The target is the type VI secretion system protein VasD from Niveibacterium, possibly a single domain of it. The site considered here combines strand residues, a short helical segment and several surrounding loops, and the binder is a 67-residue minibinder with an N-terminal loop and two helices.

Target sequence: MDGNAVIGSAADSALGVVGLKRANADTTTGFDEIPLRIHAARNLNAGADDKGTALVVRIYKLRGIDAFLSMPPEAAMLPVKEKEALGADLIEVREIVLTPNQQLEVKEKVSREAGFIAMAGQFRNPAASRWRVAFDRGAAAKSGVLVAAHACAFSVGAGAPIGWKEAQATRLAAARCGAPDDDTK

Starting binder sequence: QSPFAKSPEEEELYARYMYATIFRLLREALESGKISEERYRELVETLARSERQYFRRFEERVRARAQ

Computed backbone of the complex, before any changes:
Amino acid sequence: MDGNAVIGSAADSALGVVGLKRANADTTTGFDEIPLRIHAARNLNAGADDKGTALVVRIYKLRGIDAFLSMPPEAAMLPVKEKEALGADLIEVREIVLTPNQQLEVKEKVSREAGFIAMAGQFRNPAASRWRVAFDRGAAAKSGVLVAAHACAFSVGAGAPIGWKEAQATRLAAARCGAPDDDTK
Amino acid sequence: QSPFAKSPEEEELYARYMYATIFRLLREALESGKISEERYRELVETLARSERQYFRRFEERVRARAQ
Repeated sequence: MDGNAVIGSAADSALGVVGLKRANADTTTGFDEIPLRIHAARNLNAGADDKGTALVVRIYKLRGIDAFLSMPPEAAMLPVKEKEALGADLIEVREIVLTPNQQLEVKEKVSREAGFIAMAGQFRNPAASRWRVAFDRGAAAKSGVLVAAHACAFSVGAGAPIGWKEAQATRLAAARCGAPDDDTK
Repeated sequence: QSPFAKSPEEEELYARYMYATIFRLLREALESGKISEERYRELVETLARSERQYFRRFEERVRARAQ
């Protein structure tokens, strides 16, 4: 709240921007604005041919996080199952489409009723755990969030993903698509 | 092959829903002016090829298991 008040209220008078002061007060009473950046890889949501295609991402505002971290991937693909899995934790969900090489930047408004902001990708061949990612709302508001979306998994460039070890946050190499099915033996 | 699908029928359902959703969201992006018509056509062509390849490989996997 003290970000622009190096010299206090005298600076506010010098700006002469009454609407701006009021808008800032409103954002601190009900919502955080979280700087959210999402970078889509060239091979976004690719199958075996390694050609990128579009990806649906669902962005969640949640009261609690346990249901989200426990839900199976199909819950994020079918709205009926999503509602069943998340129950009362789900405050808001919106969906976006990412396209290969897209860089998206938005200030995501998140109600302070939400303890968490999260996302799930509807990957064709999701990696076991990194098809979804979640952040504490307060922490995300301070650090911002940078997420990259790859062929079957997210990686995190900024923010502290809940339940991920630090090595997982920035590395894609540990992610294996589509269950490790592929006869790599 | 999806690690969460319990049957080929569920895998097909999830895949069909995913592609339908992407097609819908791309059309909405075009209609709202967020992407150009040229970009839209590129993305739809890529998506349609991806869909055909996916379901061709899906059918191959299902057939191979049945044998």

All structures and effects described here come from computation, not from experiment. Each round mutates the best design so far, called the incumbent, and is judged against it. The first incumbent is the starting design, which cannot be placed reliably on the target.

## Round 1: I22K and L25I

The predicted effect of I22K and L25I is to reduce binding. Both lie in binder helix 1, where one introduces a positive charge and the other changes the branching of a hydrophobic side chain. Neither design has a dependable pose, so contacts cannot explain the loss.

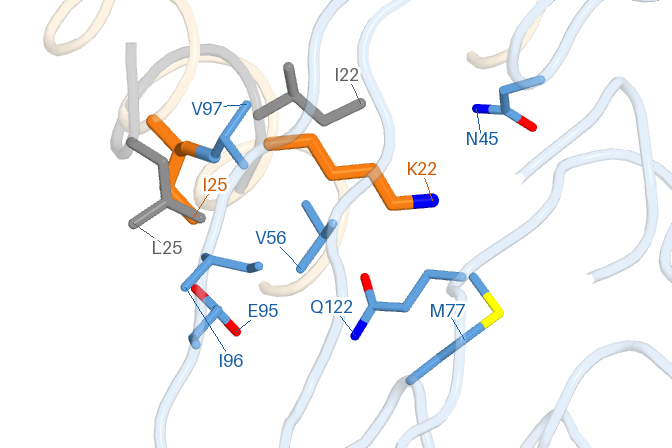
I22K and L25I, with old side chains in gray, new ones in orange, and target residues including Val56, Glu95 and Val97 in blue. Each close-up shows one of several predicted models, with close polar atoms joined by dashes; some don't hold up in repeat predictions, and the text doesn't count them.

## Round 2: Q1Y

The Q1Y variant is predicted to bind about as well as the incumbent. An aromatic ring at the tip of the binder's N-terminal loop leaves the placement uncertain, and the mutation is not kept.

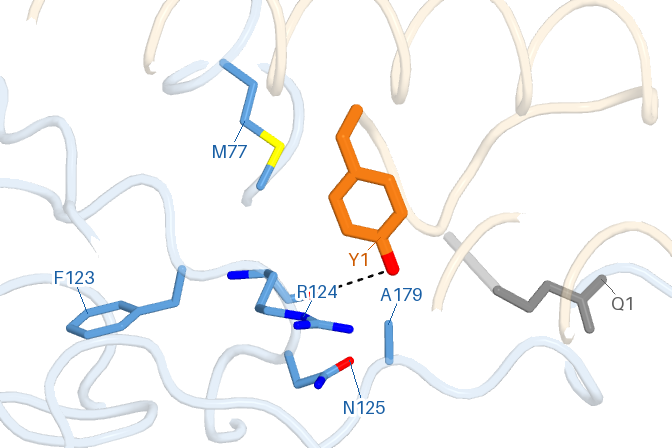
Q1Y near target Met77, Arg124 and Asn125, with the old binder superimposed on the new pose.

## Round 3: R24H

For R24H, the computed direction of binding is downward. Histidine replaces a long, positively charged side chain in helix 1 with a shorter, mostly neutral ring. No trustworthy pose shows why this matters, and the binder keeps Arg24.

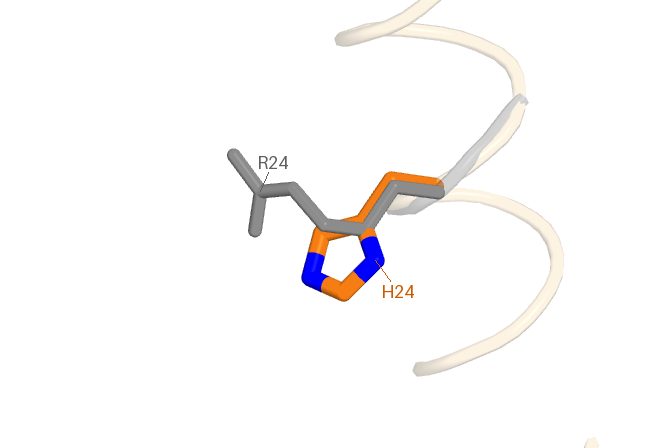
R24H, with the old binder superimposed on the new pose and no target residue near enough to draw.

## Round 4: Y17L and L47V

With Y17L and L47V, predicted affinity stays about level with the incumbent's. The pair shrinks one side chain in each binder helix without settling how the binder sits, and the starting design remains.

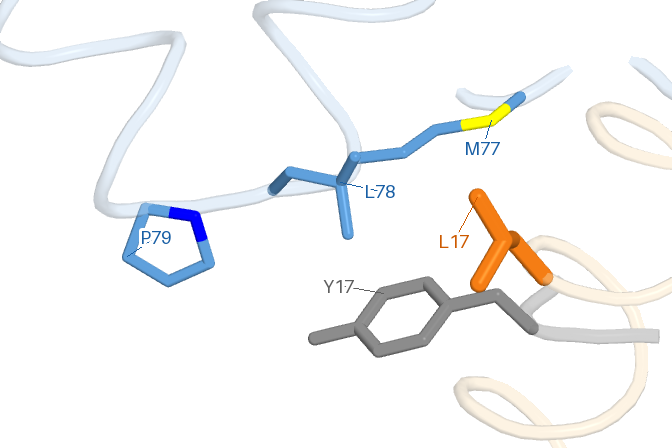
Y17L with target Met77, Leu78 and Pro79.

## Round 5: R24K and L25F

The binder is altered by R24K and L25F, and its modelled grip loosens. Lysine preserves the charge and phenylalanine the hydrophobicity of these helix 1 neighbors, but both differ in shape from the originals. With the pose unresolved, the loss cannot be traced to either.

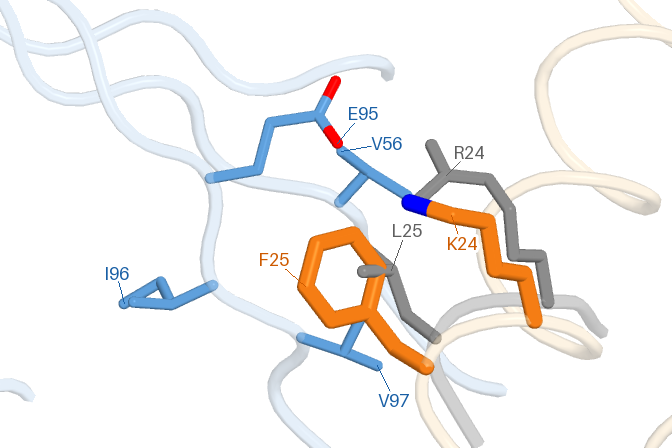
R24K and L25F with target Val56, Glu95, Ile96 and Val97.

## Round 6: R24Y

Introducing R24Y is expected to lower binding. Like histidine, tyrosine is a poorer occupant of this helix 1 position, which suggests that arginine's charge or reach is useful, although there are no reliable contacts to compare.

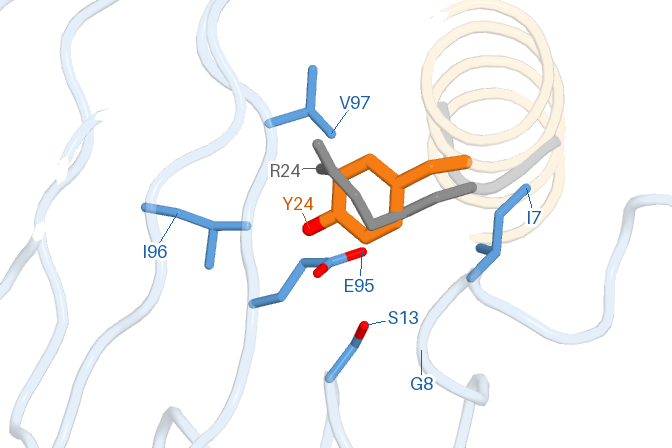
R24Y near target residues including Glu95, Ile96 and Val97, with the old binder superimposed on the new pose.

## Round 7: Y14N and L25E

In essence, Y14N and L25E reduce predicted binding. Two large side chains in helix 1 give way to an amide and an acid. Lost nonpolar surface is a plausible cause, but the placement is too uncertain to show it, and the starting design stays.

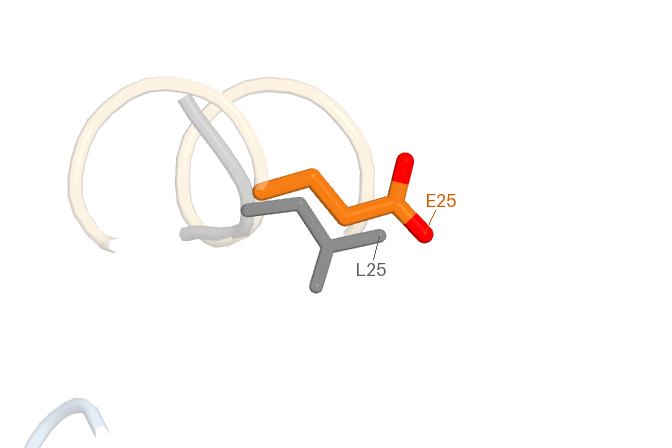
L25E, with the old binder superimposed on the new pose and no target residue within drawing range.

## Round 8: S2F

The S2F variant is predicted to bind far more avidly than the incumbent. The binder now adopts a well-defined pose, in which Phe2 of its N-terminal loop rests against target Met77 and Arg124 and forms a backbone-to-backbone hydrogen bond with Arg124.

An aromatic ring suits both methionine and the long aliphatic stem of arginine. Serine has the same backbone groups, so the ring probably helps by holding the loop where that bond can form. S2F is carried forward.

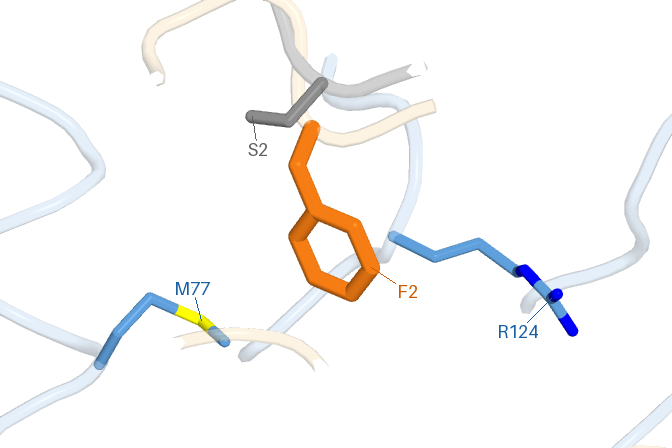
S2F with target Met77 and Arg124, the old binder superimposed on the new pose.

## Round 9: R24L

For R24L, computed binding moves steeply downward. In the incumbent, Arg24 of helix 1 forms a salt bridge with Glu95 on a target strand. Leucine cannot pair with a carboxylate, and the variant has no reliable pose. A preference for arginine opposite this acid would also fit the histidine and tyrosine results, while lysine is harder to judge because it came with L25F.

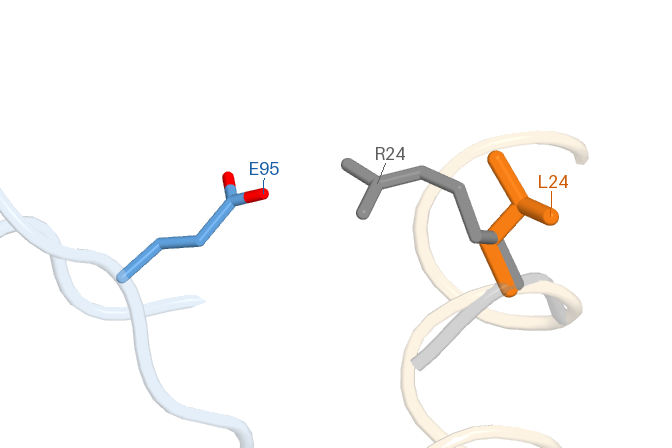
R24L and target Glu95, with the variant superimposed on the earlier design's pose.

## Round 10: F2S and M18R

With F2S and M18R, predicted affinity sinks far below the incumbent's. Binder Phe2 in the loop and Met18 in helix 1 both lie against target Met77 and Arg124, and replacing them leaves the placement uncertain. An arginine at position 18 could be repelled by target Arg124, but undoing S2F may be enough to explain the loss in this background.

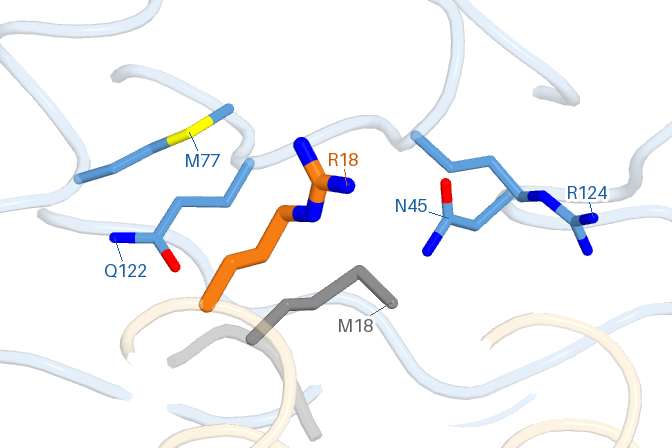
M18R with target Asn45, Met77, Gln122 and Arg124.

## Round 11: Y17L and T21A

The binder receives Y17L and T21A, and its modelled grip tightens greatly. In helix 1, Tyr17 lies against target Met77, Leu78 and Pro79, whereas Leu17 only grazes Met77 and Leu78. Binder Thr21 presses on target Val56, whereas Ala21 just reaches Val56 and Gln122. Binder Leu13 also loses its contact with target Leu78.

These thinner contacts do not explain the gain. Smaller side chains may let the helix seat more comfortably, but neither mutation is tested alone. Both are carried forward.

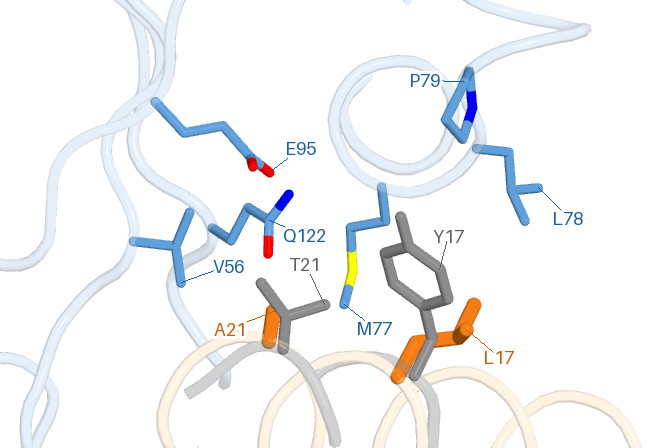
Y17L and T21A with target residues including Val56, Met77, Leu78, Pro79 and Gln122.

## Round 12: S50F

Introducing S50F is expected to lower binding sharply. Ser50 in binder helix 2 lightly brushes target Thr53 and Arg124, and with phenylalanine the binder can no longer be placed with confidence. There is probably too little room beside these target loops for a rigid ring, and serine is retained.

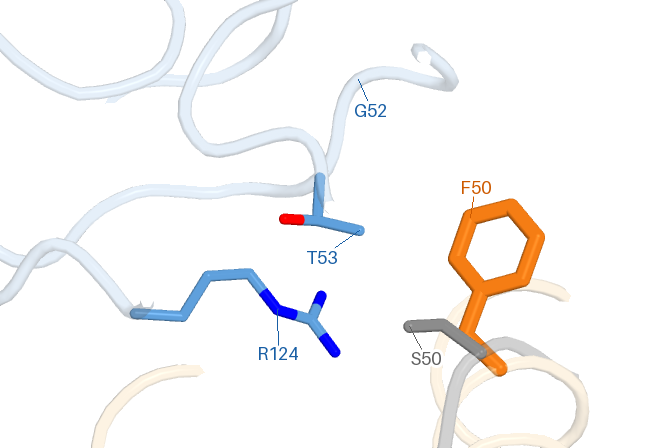
S50F with target Gly52, Thr53 and Arg124, the variant superimposed on the earlier design's pose.

## Round 13: A21L and L26Y

The net effect of A21L and L26Y is to reduce predicted binding. In helix 1, Leu21 packs against target Val56 and Glu95 where alanine made only glancing contacts, and Tyr26 adds target Thr99 to the Val97 contact made by leucine. More contact does not mean a better fit here. The added bulk may disturb the seating of the helix, though either mutation could be responsible, and neither is kept.

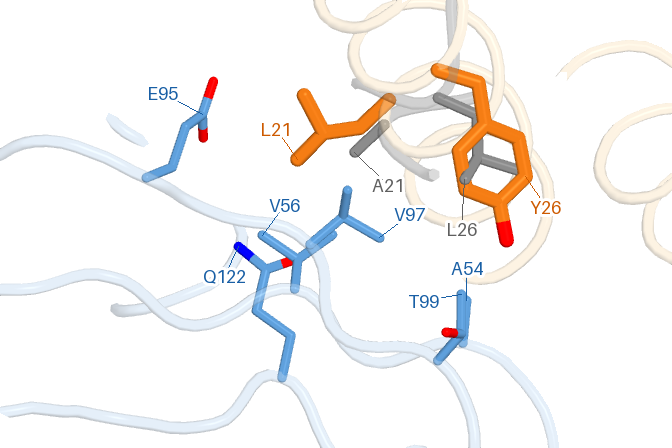
A21L and L26Y with target residues including Val56, Glu95, Val97 and Thr99.

## Round 14: F4D and A21G

The variant carrying F4D and A21G is predicted to bind far less avidly than the incumbent. Phe4 in the binder's loop covers target Pro73, Glu74, Met77 and Pro126, whereas Asp4 touches Pro72 and brings a negative charge close to Glu74. In helix 1, Gly21 keeps only a faint contact with target Val56.

Binder Phe2 loses its hydrogen bond to target Arg124, and binder Pro3 and Tyr14 part from target Pro126 and Met77, respectively. New packing by binder Leu17, Met18 and Leu26 does not compensate. Lost ring packing and charge repulsion probably unsettle the loop, and glycine may also weaken the helix.

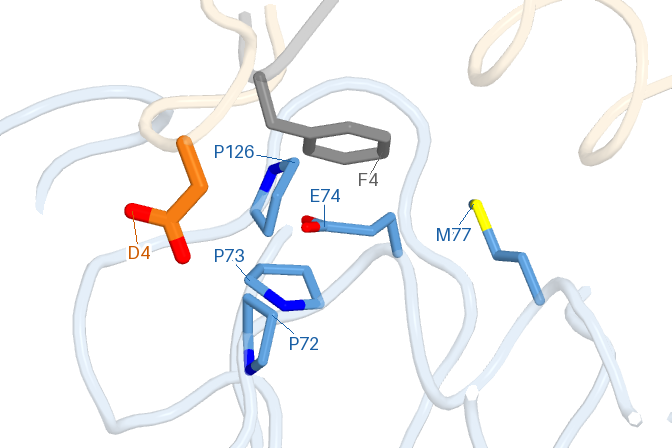
F4D with target Pro72, Pro73, Glu74, Met77 and Pro126.

## Round 15: F4Y and I22V

For F4Y with I22V, the computed trend in binding is strongly downward. Binder Tyr4 still meets target Pro73, Glu74 and Pro126, but both it and Phe2 are out of contact with target Met77. In helix 1, Val22 keeps isoleucine's contact with target Ala54. The added hydroxyl may displace the loop from Met77, although a cost from the shorter valine cannot be excluded. The incumbent stands.

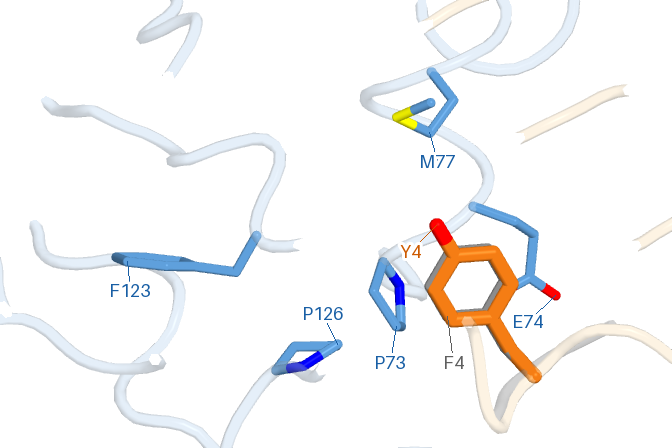
F4Y with target Pro73, Glu74, Met77, Phe123 and Pro126.

## Round 16: L25A and L43F

With L25A and L43F, predicted affinity falls far below the incumbent's. Leu25 in helix 1 spans target Val56, Glu95 and Val97, while alanine reaches only Val97. In helix 2, Phe43 contacts target Thr99 just as leucine does. Uncovering the largely nonpolar strand surface is a likely cause, but the two mutations are not separated.

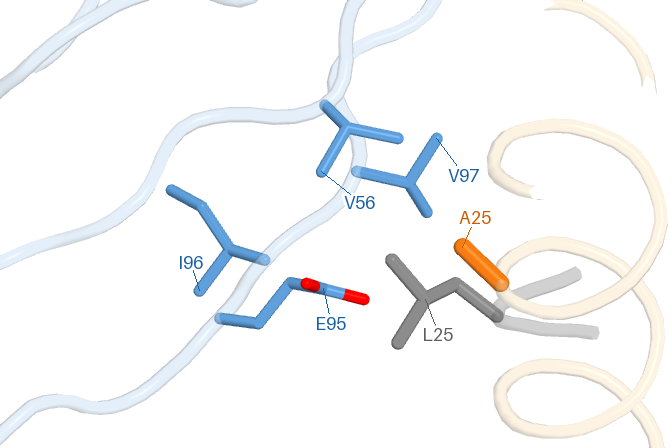
L25A with target Val56, Glu95, Ile96 and Val97.

## Round 17: F2S and I22T

The binder is altered by F2S and I22T, and its modelled grip stays about as it was. Ser2 makes no persistent contact, giving up the packing and hydrogen bond of Phe2, and binder Pro3 and Phe4 lose target Pro126 and Glu74, respectively. Thr22 in helix 1 keeps target Ala54 and adds Val56.

The pose shifts, bringing binder Leu17, Met18 and Leu26 onto target Leu78, Gln122 and Ala54, respectively. These helix contacts may offset the loop's losses, so Phe2 appears not to be essential in every background. The pair is not adopted.

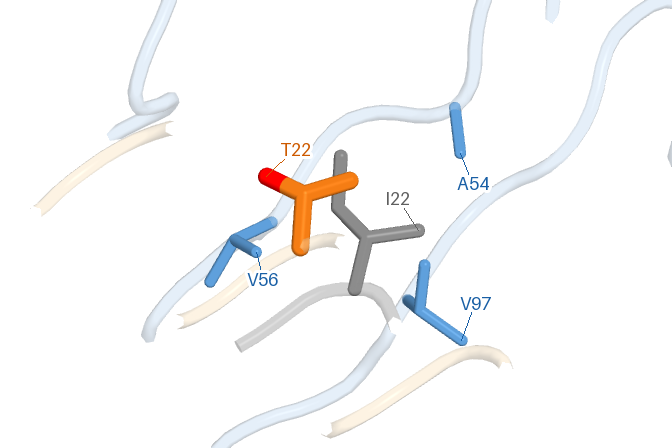
I22T with target Ala54, Val56 and Val97.

## Round 18: T46N and L47V

Introducing T46N and L47V is expected to raise binding greatly. Neither Thr46 nor Leu47 in binder helix 2 contacts the target consistently. Asn46 now hydrogen bonds to the backbone of target Gly52, and Val47 skims target Ala54. Binder Gln1, Ser50 and Tyr54 also gain packing against target Asn125, Thr53 and Arg124, respectively.

Asparagine's amide reaches farther than threonine's hydroxyl and suits an exposed loop backbone, so it may secure helix 2. L47V brought no gain alongside Y17L in round 4, but that different background does not rule out a contribution here. Both mutations are kept.

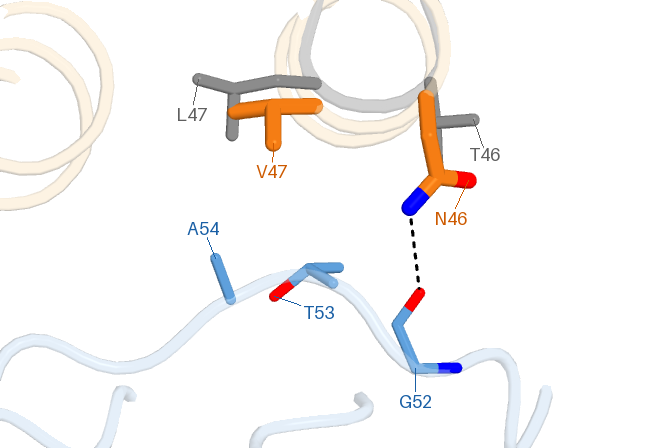
T46N and L47V with target Gly52, Thr53 and Ala54.

## The resulting design

The best design is the round 18 variant, which carries S2F, Y17L, T21A, T46N and L47V. It has a confidently modelled interface and is predicted to bind far better than the start.

Final binder sequence: QFPFAKSPEEEELYARLMYAAIFRLLREALESGKISEERYRELVENVARSERQYFRRFEERVRARAQ

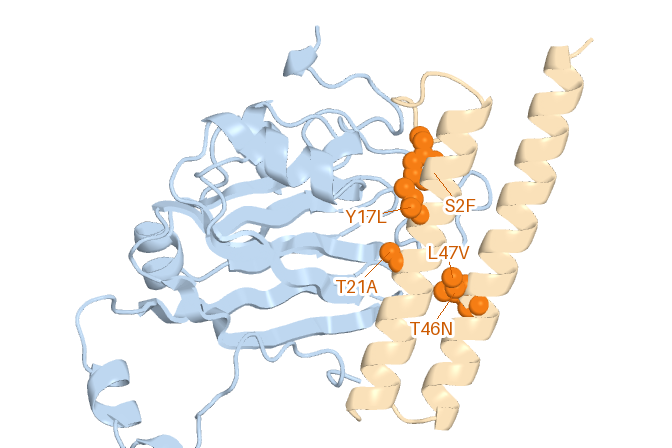
The final complex, with the target in pale blue, the binder in pale orange and side chains that differ from the start as orange spheres.

## What the target asks of a binder

In the binder's N-terminal loop, the predictions favor phenylalanine at positions 2 and 4, flanking Pro3, to cover target Met77, Arg124 and the nearby prolines. Variants with aspartate or tyrosine at position 4 fare much worse, each alongside a second mutation. Giving up Phe2 is tolerated only in the variant with I22T and a shifted pose.

Along helix 1, they favor Arg24 opposite target Glu95 and Leu25 across target Val56 and Val97. Binder Tyr14, Met18 and Ile22 supply further nonpolar packing against the target's helical segment, Arg124 and Ala54, respectively. Positions 17 and 21 do best as a modestly sized pair, leucine and alanine.

On helix 2, they favor Asn46, paired with Val47, to reach the backbone of target Gly52, and a small residue at position 50. Binder Leu43 and Tyr54 rest on target Thr99 and Arg124, respectively. The predictions argue against replacing Arg24 or placing a bulky ring at position 50. Paired mutations also caution against negative charge near target Glu74, stripping the nonpolar side chain from position 25, and enlarging positions 21 and 26 together merely to add contact.